Student: The target is a DUF3617 domain-containing protein from Sphingomonas.

Target sequence: MKLAYAIALVPLALAGCNNKPEVKAENASVAEVATAADSAIRMEPGKWRTEVSVDSVEIANAPPQVADMMKKQLSASGKQTVEACVTKEQAERPPEELLGGKGMKSCRYDTFEIKGGKLDAQMTCQGGPAGQGTIQSKLSGDFGSKGYDLVSETKTDMNGQSVTTKTKVKGSRIGDCTVATS

Starting binder: MSNIEKMSYQERIFGLMKLQPPGSFEFVEELQKILKNKKLSEKEKIEELEKLFKKYQKKQKELVKKFLGA

A model of the two together, with the target as the first chain:
């Protein structure tokens, strides 16, 4: 054990509490990223509380009255809070695809990086009724075993219409699972 | 995403980060139909867009519960 080095950058401390492997991928499939990121995005099982908010929805070339209406409605909705028991099985199940999902036909990461628990990624997907739509997502924030604090900015383009959505998702482990957690 | 239960919890979090209903292809398609409808006045378009957005805020709340809820 290298205790003097370990106090600041100790491998034992990093392996125990601050195990934050570096992940870097370019032009990669959602499956390749899932495999590469598995250890870096591990979550501790337990009771988790997550807050979700849509901070903005910008509709390109919309009249100012639409933008004002959108701002009012987003302010009024606030944050949505959910709590869940994340079982050991759910937390340890290897991810198969990050951001693929069955609603997206063709997604690839332009870049995906996790360094020191900091996520920074860009992703492009194709879709829509005739395959003519494009989603470009920028993802950033913190991801650790006991908490995540993530922001996405997603631009959707289809048939000459563009919409940009900014979303925040913050979660933390708040305890052990119990029968009365719901 | 009918197979949410087969996803790891991490996959569910990342899925929500990308796909929120007010940014979906379905939202953009419905939005564009309203904006291009020449039978609607500007006031009527604003009213229809307000209804559309409320519909998609409900969808967003339902999706969050499905992906991250108990």
């Amino acid at each position: 054990m290298k205790l003097a080095y370990a106090i600041a950058l100790v491998p034992l401390a990093l392996a125990g509490c601050n195990n934050k492997p570096e992940v870097k991928a370019e032009n990669a499939s959602v499956a390749e990223v899932a495999t590469a990121a598995d250890s870096a995005i591990r979550m501790e099982p337990g009771k988790w509380r997550t807050e979700v908010s849509v901070d903005s929805v910008e509709i390109a070339n919309a009249p100012p009255q639409v933008a004002d209406m959108m701002k009012k409605q987003l302010s009024a909705s606030g944050k949505q809070t959910v709590e869940a028991c994340v079982t050991k099985e759910q937390a340890e199940r290897p991810p198969e695809e990050l951001l693929g999902g069955k609603g997206m036909k063709s997604c690839r990461y332009d870049t995906f990086e996790i360094k020191g628990g900091k996520l920074d990624a860009q992703m492009t997907c194709q879709g829509g009724p005739a395959g003519q739509g494009t989603i470009q997502s920028k993802l950033s924030g913190d991801f650790g075993s006991k908490g995540y604090d993530l922001v996405s900015e997603t631009k959707t383009d289809m048939n000459g219409q563009s919409v940009t959505t900014k979303t925040k998702v913050k979660g933390s482990r708040i305890g052990d699972c119990t029968v009365a957690t719901s | 995403m009918s197979n949410i239960e087969k996803m790891s919890y991490q996959e569910r979090i990342f899925g929500l980060m990308k796909l929120q209903p007010p940014g979906s292809f379905e939202f953009v398609e419905e939005l564009q139909k309203i904006l291009k409808n020449k039978k609607l006045s500007e006031k009527e378009k604003i009213e229809e867009l307000e209804k559309l957005f409320k519909k998609y805020q409900k969808k967003q709340k339902e999706l969050v519960k499905k992906f991250l809820g108990a």

Tutor: Every binding outcome here is a prediction drawn from modelled structures of the complex, not a measurement.

Student: Does V28W, in the binder's second helix, strengthen binding?

Tutor: No, predicted binding gets much weaker. Val28 nestles against the target's Thr156, Met158, Gln161 and Val163. Tryptophan adds a hydrogen bond to the Gln161 backbone but loses Thr156, while the binder's Gln32 lets go of the target's Asn159. The large ring probably crowds a site suited to something compact.

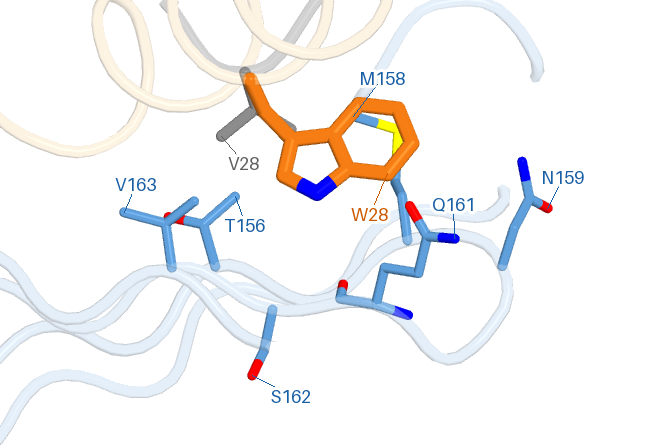
V28W beside the target's Thr156, Met158, Gln161 and Val163, with the old side chain gray, the new one orange and target residues blue. In every panel, a dashed line is a polar contact in that particular model; the text follows the consensus of the predictions, so the two can differ.

Student: How does E11T, in the first helix, compare with the starting design?

Tutor: It probably matches it. Glu11 rests on the target's Pro95 and hydrogen-bonds to the backbone of Glu96 and Glu97. Threonine gives all that up, but the binder's Asn3 and Met7 now meet Pro95, which may compensate.

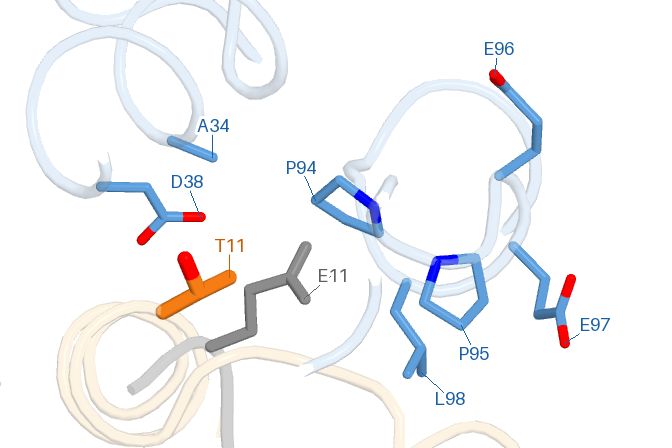
E11T near the target's Pro95, Glu96 and Glu97.

Student: Does Q20F, in the loop after that helix, leave affinity intact?

Tutor: No, predicted affinity drops. Both side chains lie against the target's Thr167, so the ring finds no new partner. Contacts shift elsewhere, including loss of the hydrogen bond from the binder's Glu50 to the target's Gln73, but the cause is unclear.

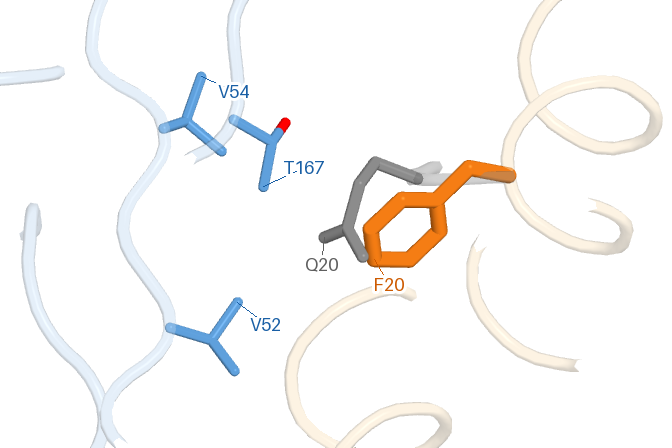
Q20F beside the target's Thr167.

Student: Does K18F, in the first helix, strengthen binding?

Tutor: Yes, it is predicted to. Lys18 lies among the target's greasy Leu99, Met104 and Met123. Phenylalanine leaves Met104, keeps the other two and reaches Tyr109, Ser137 and Leu139. This largely hydrophobic pocket probably prefers a nonpolar group to a charge. K18F is carried forward in the best design so far.

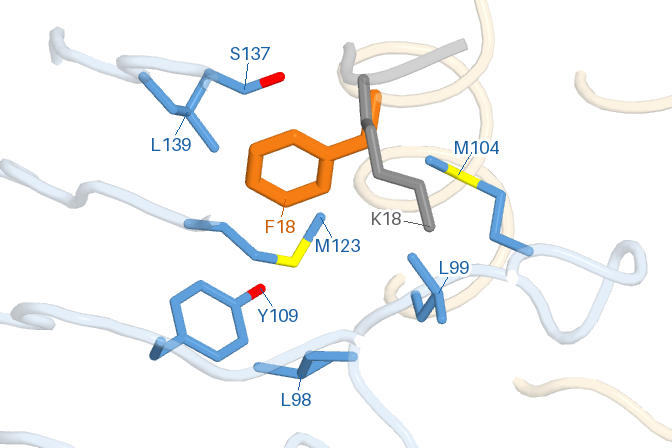
K18F among the target's Leu99, Met104, Tyr109, Met123, Ser137 and Leu139.

Student: How does Y9F/F18I compare with that design?

Tutor: It probably matches it, so neither replacement is kept. Phe9 retains the target's Met43 and Val86 but loses Ala84 and a backbone hydrogen bond with Gln90. Ile18 holds Leu99, Met123 and Leu139 without reaching Tyr109 or Ser137. Hydrophobicity may matter more than aromaticity at position 18, though the pairing leaves that uncertain.

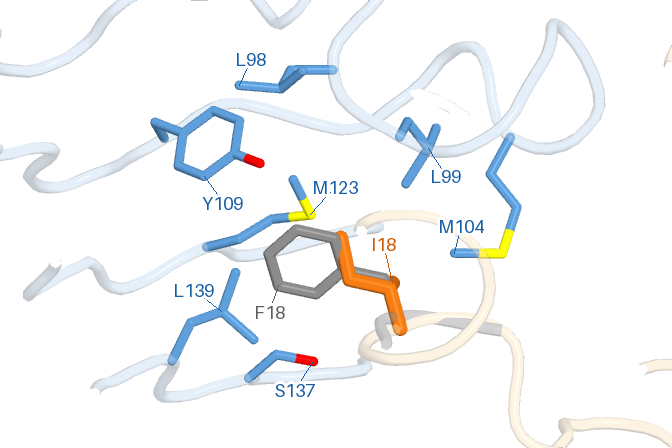
F18I among the target's Leu99, Tyr109, Met123, Ser137 and Leu139.

Student: Does P22F/G23A, in the loop before the second helix, leave affinity intact?

Tutor: Predicted affinity actually increases. Pro22 only grazes the target, whereas phenylalanine settles against its Val57 and Met70. Ala23 keeps glycine's backbone hydrogen bond to the target's Thr156 and adds contact with Thr154. The binder's Phe53 also shifts from Val57 toward Ile59, Val66 and Met69. Fuller nonpolar packing is the likely reason, though the credit cannot be divided. Both replacements join K18F in the best design so far.

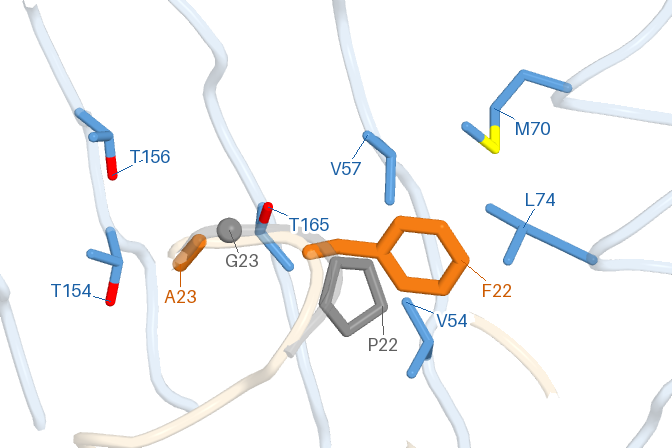
P22F/G23A near the target's Val57, Met70, Thr154 and Thr156.

Student: Does I46L/E50K, in the third helix, strengthen binding?

Tutor: No, predicted binding stays about the same. Both positions face a target helix. Leu46 keeps isoleucine's contact with Gln65 and adds Met69, while Lys50 leans on Met69 as glutamate does. These modest changes are not carried forward.

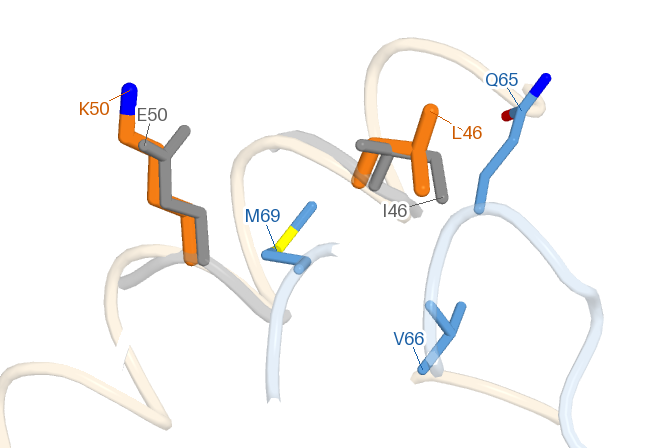
I46L/E50K beside the target's Gln65, Val66 and Met69.

Student: How does M17R, in the first helix, compare with the best design so far?

Tutor: It probably underperforms it. Met17 spreads across the target's Leu139, Leu150, Val151, Ser152 and Val169, and its backbone hydrogen-bonds to Ser152. Arginine keeps only Leu139 and bonds to Tyr109, while the binder's Phe18 loses both those residues. A charge seems ill suited to this oily surface and may displace its neighbour.

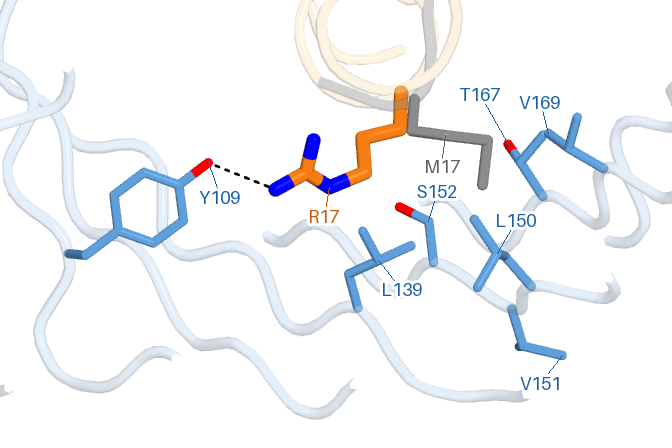
M17R among the target's Tyr109, Leu139, Leu150, Ser152 and Val169.

Student: Does M17L leave affinity intact?

Tutor: Yes, predicted affinity is intact. Leucine loses the target's Leu139 and Val151 but preserves Leu150, Val169 and Ser152, including the hydrogen bond. Set beside arginine, this suggests the site needs nonpolar character more than methionine's exact shape. With no gain, Met17 stays.

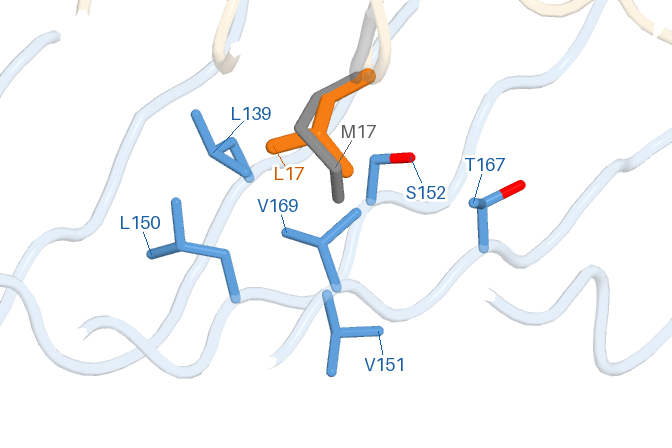
M17L beside the target's Leu150, Ser152 and Val169.

Student: Does E50K alone strengthen binding?

Tutor: No, predicted binding is about the same. Either residue touches the target's Met69, presumably through its carbon chain, so the sign of the charge seems unimportant.

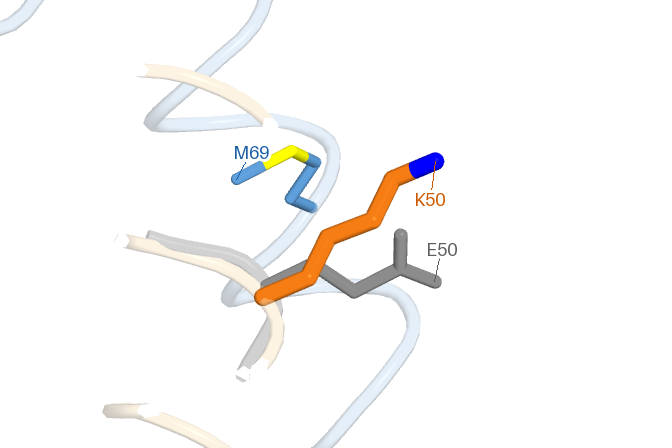
E50K beside the target's Met69.

Student: How does K61Q, further along the third helix, compare?

Tutor: It probably matches the best design so far. Lysine and glutamine both lie against the target's Gln80 and hydrogen-bond to it through their own backbone, a bond that needs no particular side chain.

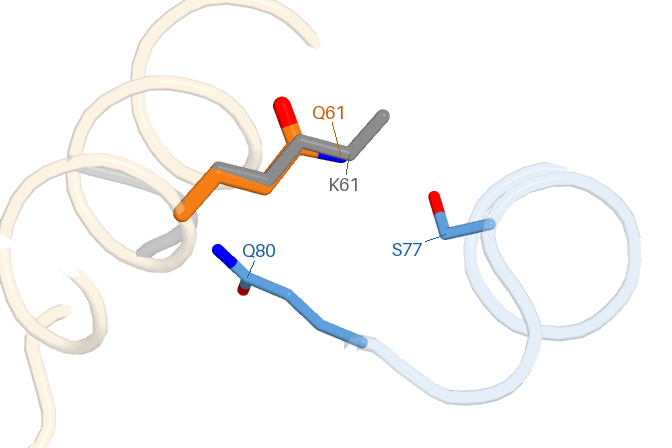
K61Q near the target's Ser77 and Gln80.

Student: Does G15Y/I46L leave affinity intact?

Tutor: Yes, it is expected to hold steady. Gly15, in the first helix, scarcely reaches the target's Gly100, while tyrosine covers both Leu99 and Gly100. Leu46 again adds Met69 to Gln65. Extra contact evidently need not mean a better design, and neither replacement is kept.

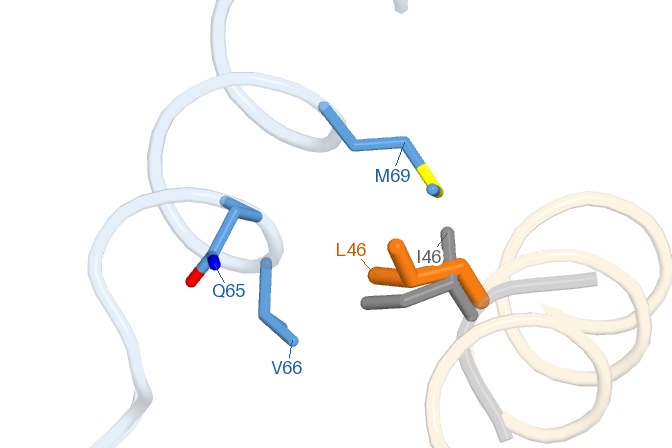
I46L beside the target's Gln65, Val66 and Met69.

Student: Does R12H/L31K, spanning the first two helices, strengthen binding?

Tutor: No, predicted binding gets weaker. Arg12 only brushes the target's Gln90, whereas histidine meets Met43 and hydrogen-bonds to Tyr148. Lys31 keeps leucine's contact with the target's Ile59 but loses Gln161. The binder also shifts position, and its Lys6 and Ser8 leave the target's Arg93. That shift, or a charge beside Ile59, may be costly, but neither replacement can be singled out.

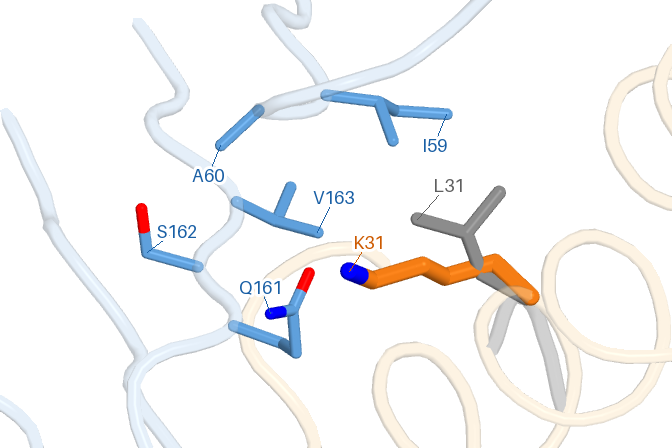
L31K near the target's Ile59 and Gln161.

Student: How does Q32N, in the second helix, compare?

Tutor: It probably matches the best design so far. The shorter amide still hydrogen-bonds to the backbone of the target's Asn159, though it now rests against Gln161 instead of Asn159. Either length seems to fit.

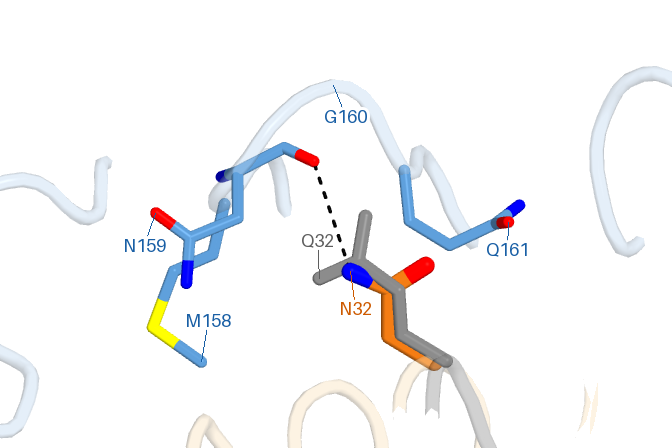
Q32N beside the target's Asn159 and Gln161.

Student: Does L19F, just after the first helix, leave affinity intact?

Tutor: Yes, predicted affinity holds. Leu19 touches the target's loop at Leu99 and Gly100, while phenylalanine touches only Gly100. The larger ring finds nothing new, and the lost contact appears to matter little.

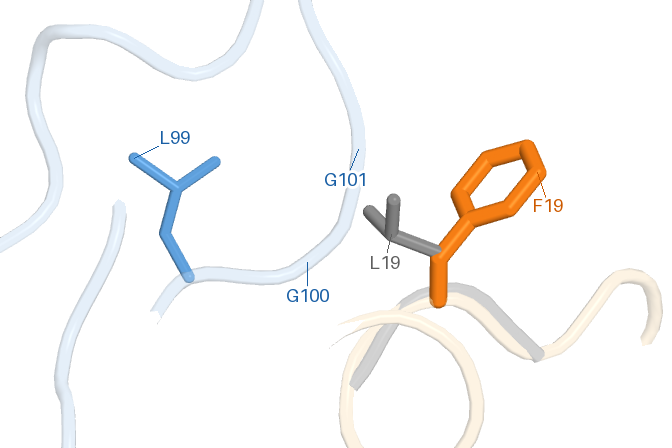
L19F beside the target's Leu99, Gly100 and Gly101.

Student: Does Q10A/Q32N strengthen binding?

Tutor: No, predicted binding stays about the same. Gln10, in the first helix, hydrogen-bonds to the backbone of the target's Ile41 and Ala91. Alanine loses those bonds and contact with Phe143, keeping contact with Ile41 and Met43. This time Asn32 also lacks the bond to Asn159. The binder's Tyr9 newly engages the target's Trp48 and Tyr148, which may offset the losses.

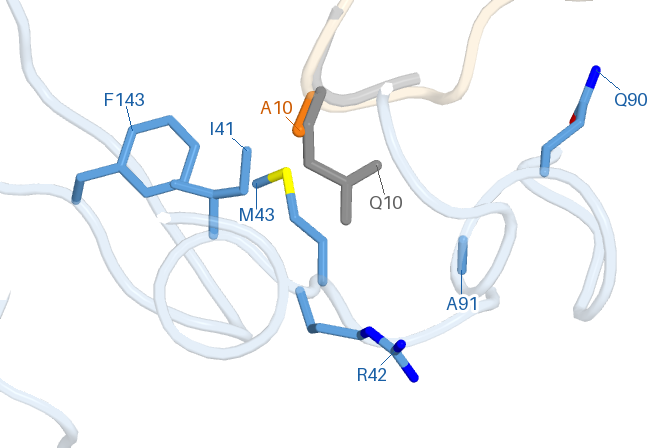
Q10A near the target's Ile41, Met43, Ala91 and Phe143.

Student: How does F25T/A70Y compare?

Tutor: It probably matches the best design so far. Phe25, in the second helix, covers a broad target patch including Gly127, Gly133, Ile135, Thr156 and Met158. Threonine covers less but hydrogen-bonds to the Gly128 backbone. At the binder's tip, Ala70 makes little contact, whereas Tyr70 forms backbone bonds with the target's Glu83 and Cys85 and engages Ala84 and Gln90. A gain at one site could be masking a loss at the other.

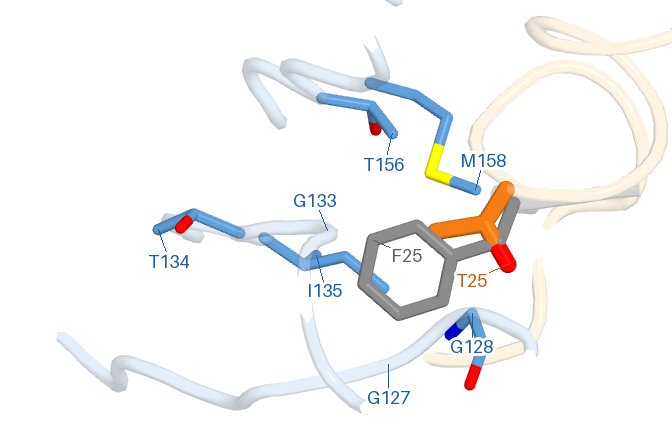
F25T among the target's Gly127, Gly128, Ile135 and Met158.

Student: Does Y9F alone leave affinity intact?

Tutor: Yes, in the prediction it does. Phenylalanine keeps the target's Met43 and Val86 and the backbone bond with Gln90, trading Ala84 for Trp48 and Tyr148. The hydroxyl appears dispensable, but removing it brings no gain, so Tyr9 stays.

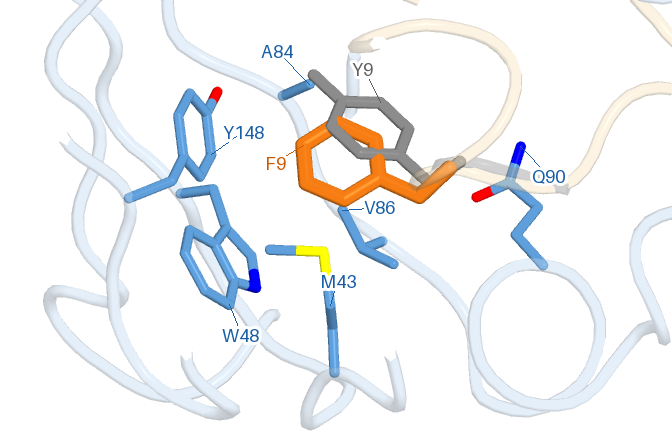
Y9F among the target's Met43, Trp48, Val86, Gln90 and Tyr148.

Student: Which design is best overall?

Tutor: The one carrying K18F/P22F/G23A. It is predicted to bind better than the starting design, and its interface is modelled with confidence.

Final binder: MSNIEKMSYQERIFGLMFLQPFASFEFVEELQKILKNKKLSEKEKIEELEKLFKKYQKKQKELVKKFLGA

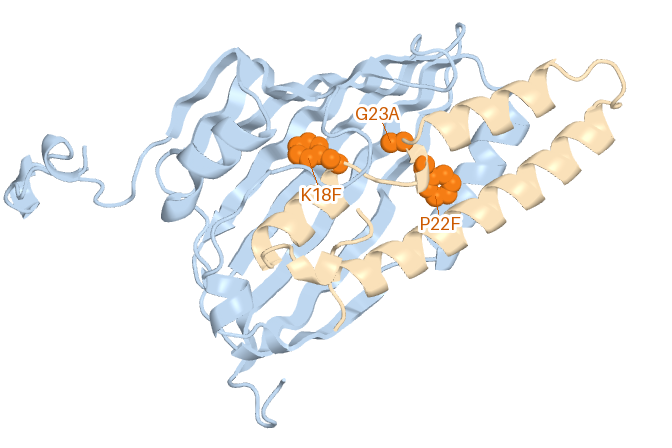
The final complex, with the target pale blue, the binder pale orange and side chains that differ from the start as orange spheres.

Student: What does this target want from a binder?

Tutor: The predictions favor nonpolar side chains against its hydrophobic strands. In the binder's first helix, that means methionine or leucine at 17, facing the target's Leu150 and Val169, and phenylalanine, or perhaps isoleucine, at 18, facing Leu99, Met123 and Leu139. Either tyrosine or phenylalanine serves at 9. In the following loop they favor Phe22 and Ala23 together, reaching the target's Val57, Met70 and Thr154, and in the second helix a compact valine at 28. The binder's Ile13, Phe14, Phe53 and Val64 also carry the modelled interface, though no step varies them.

The binder's polar positions 11, 32, 50 and 61 tolerate the alternatives tried. The predictions argue against arginine at 17, phenylalanine at 20, the R12H/L31K pair and, most strongly, tryptophan at 28. They favor filling the target's hydrophobic pockets without crowding them or placing a charge inside.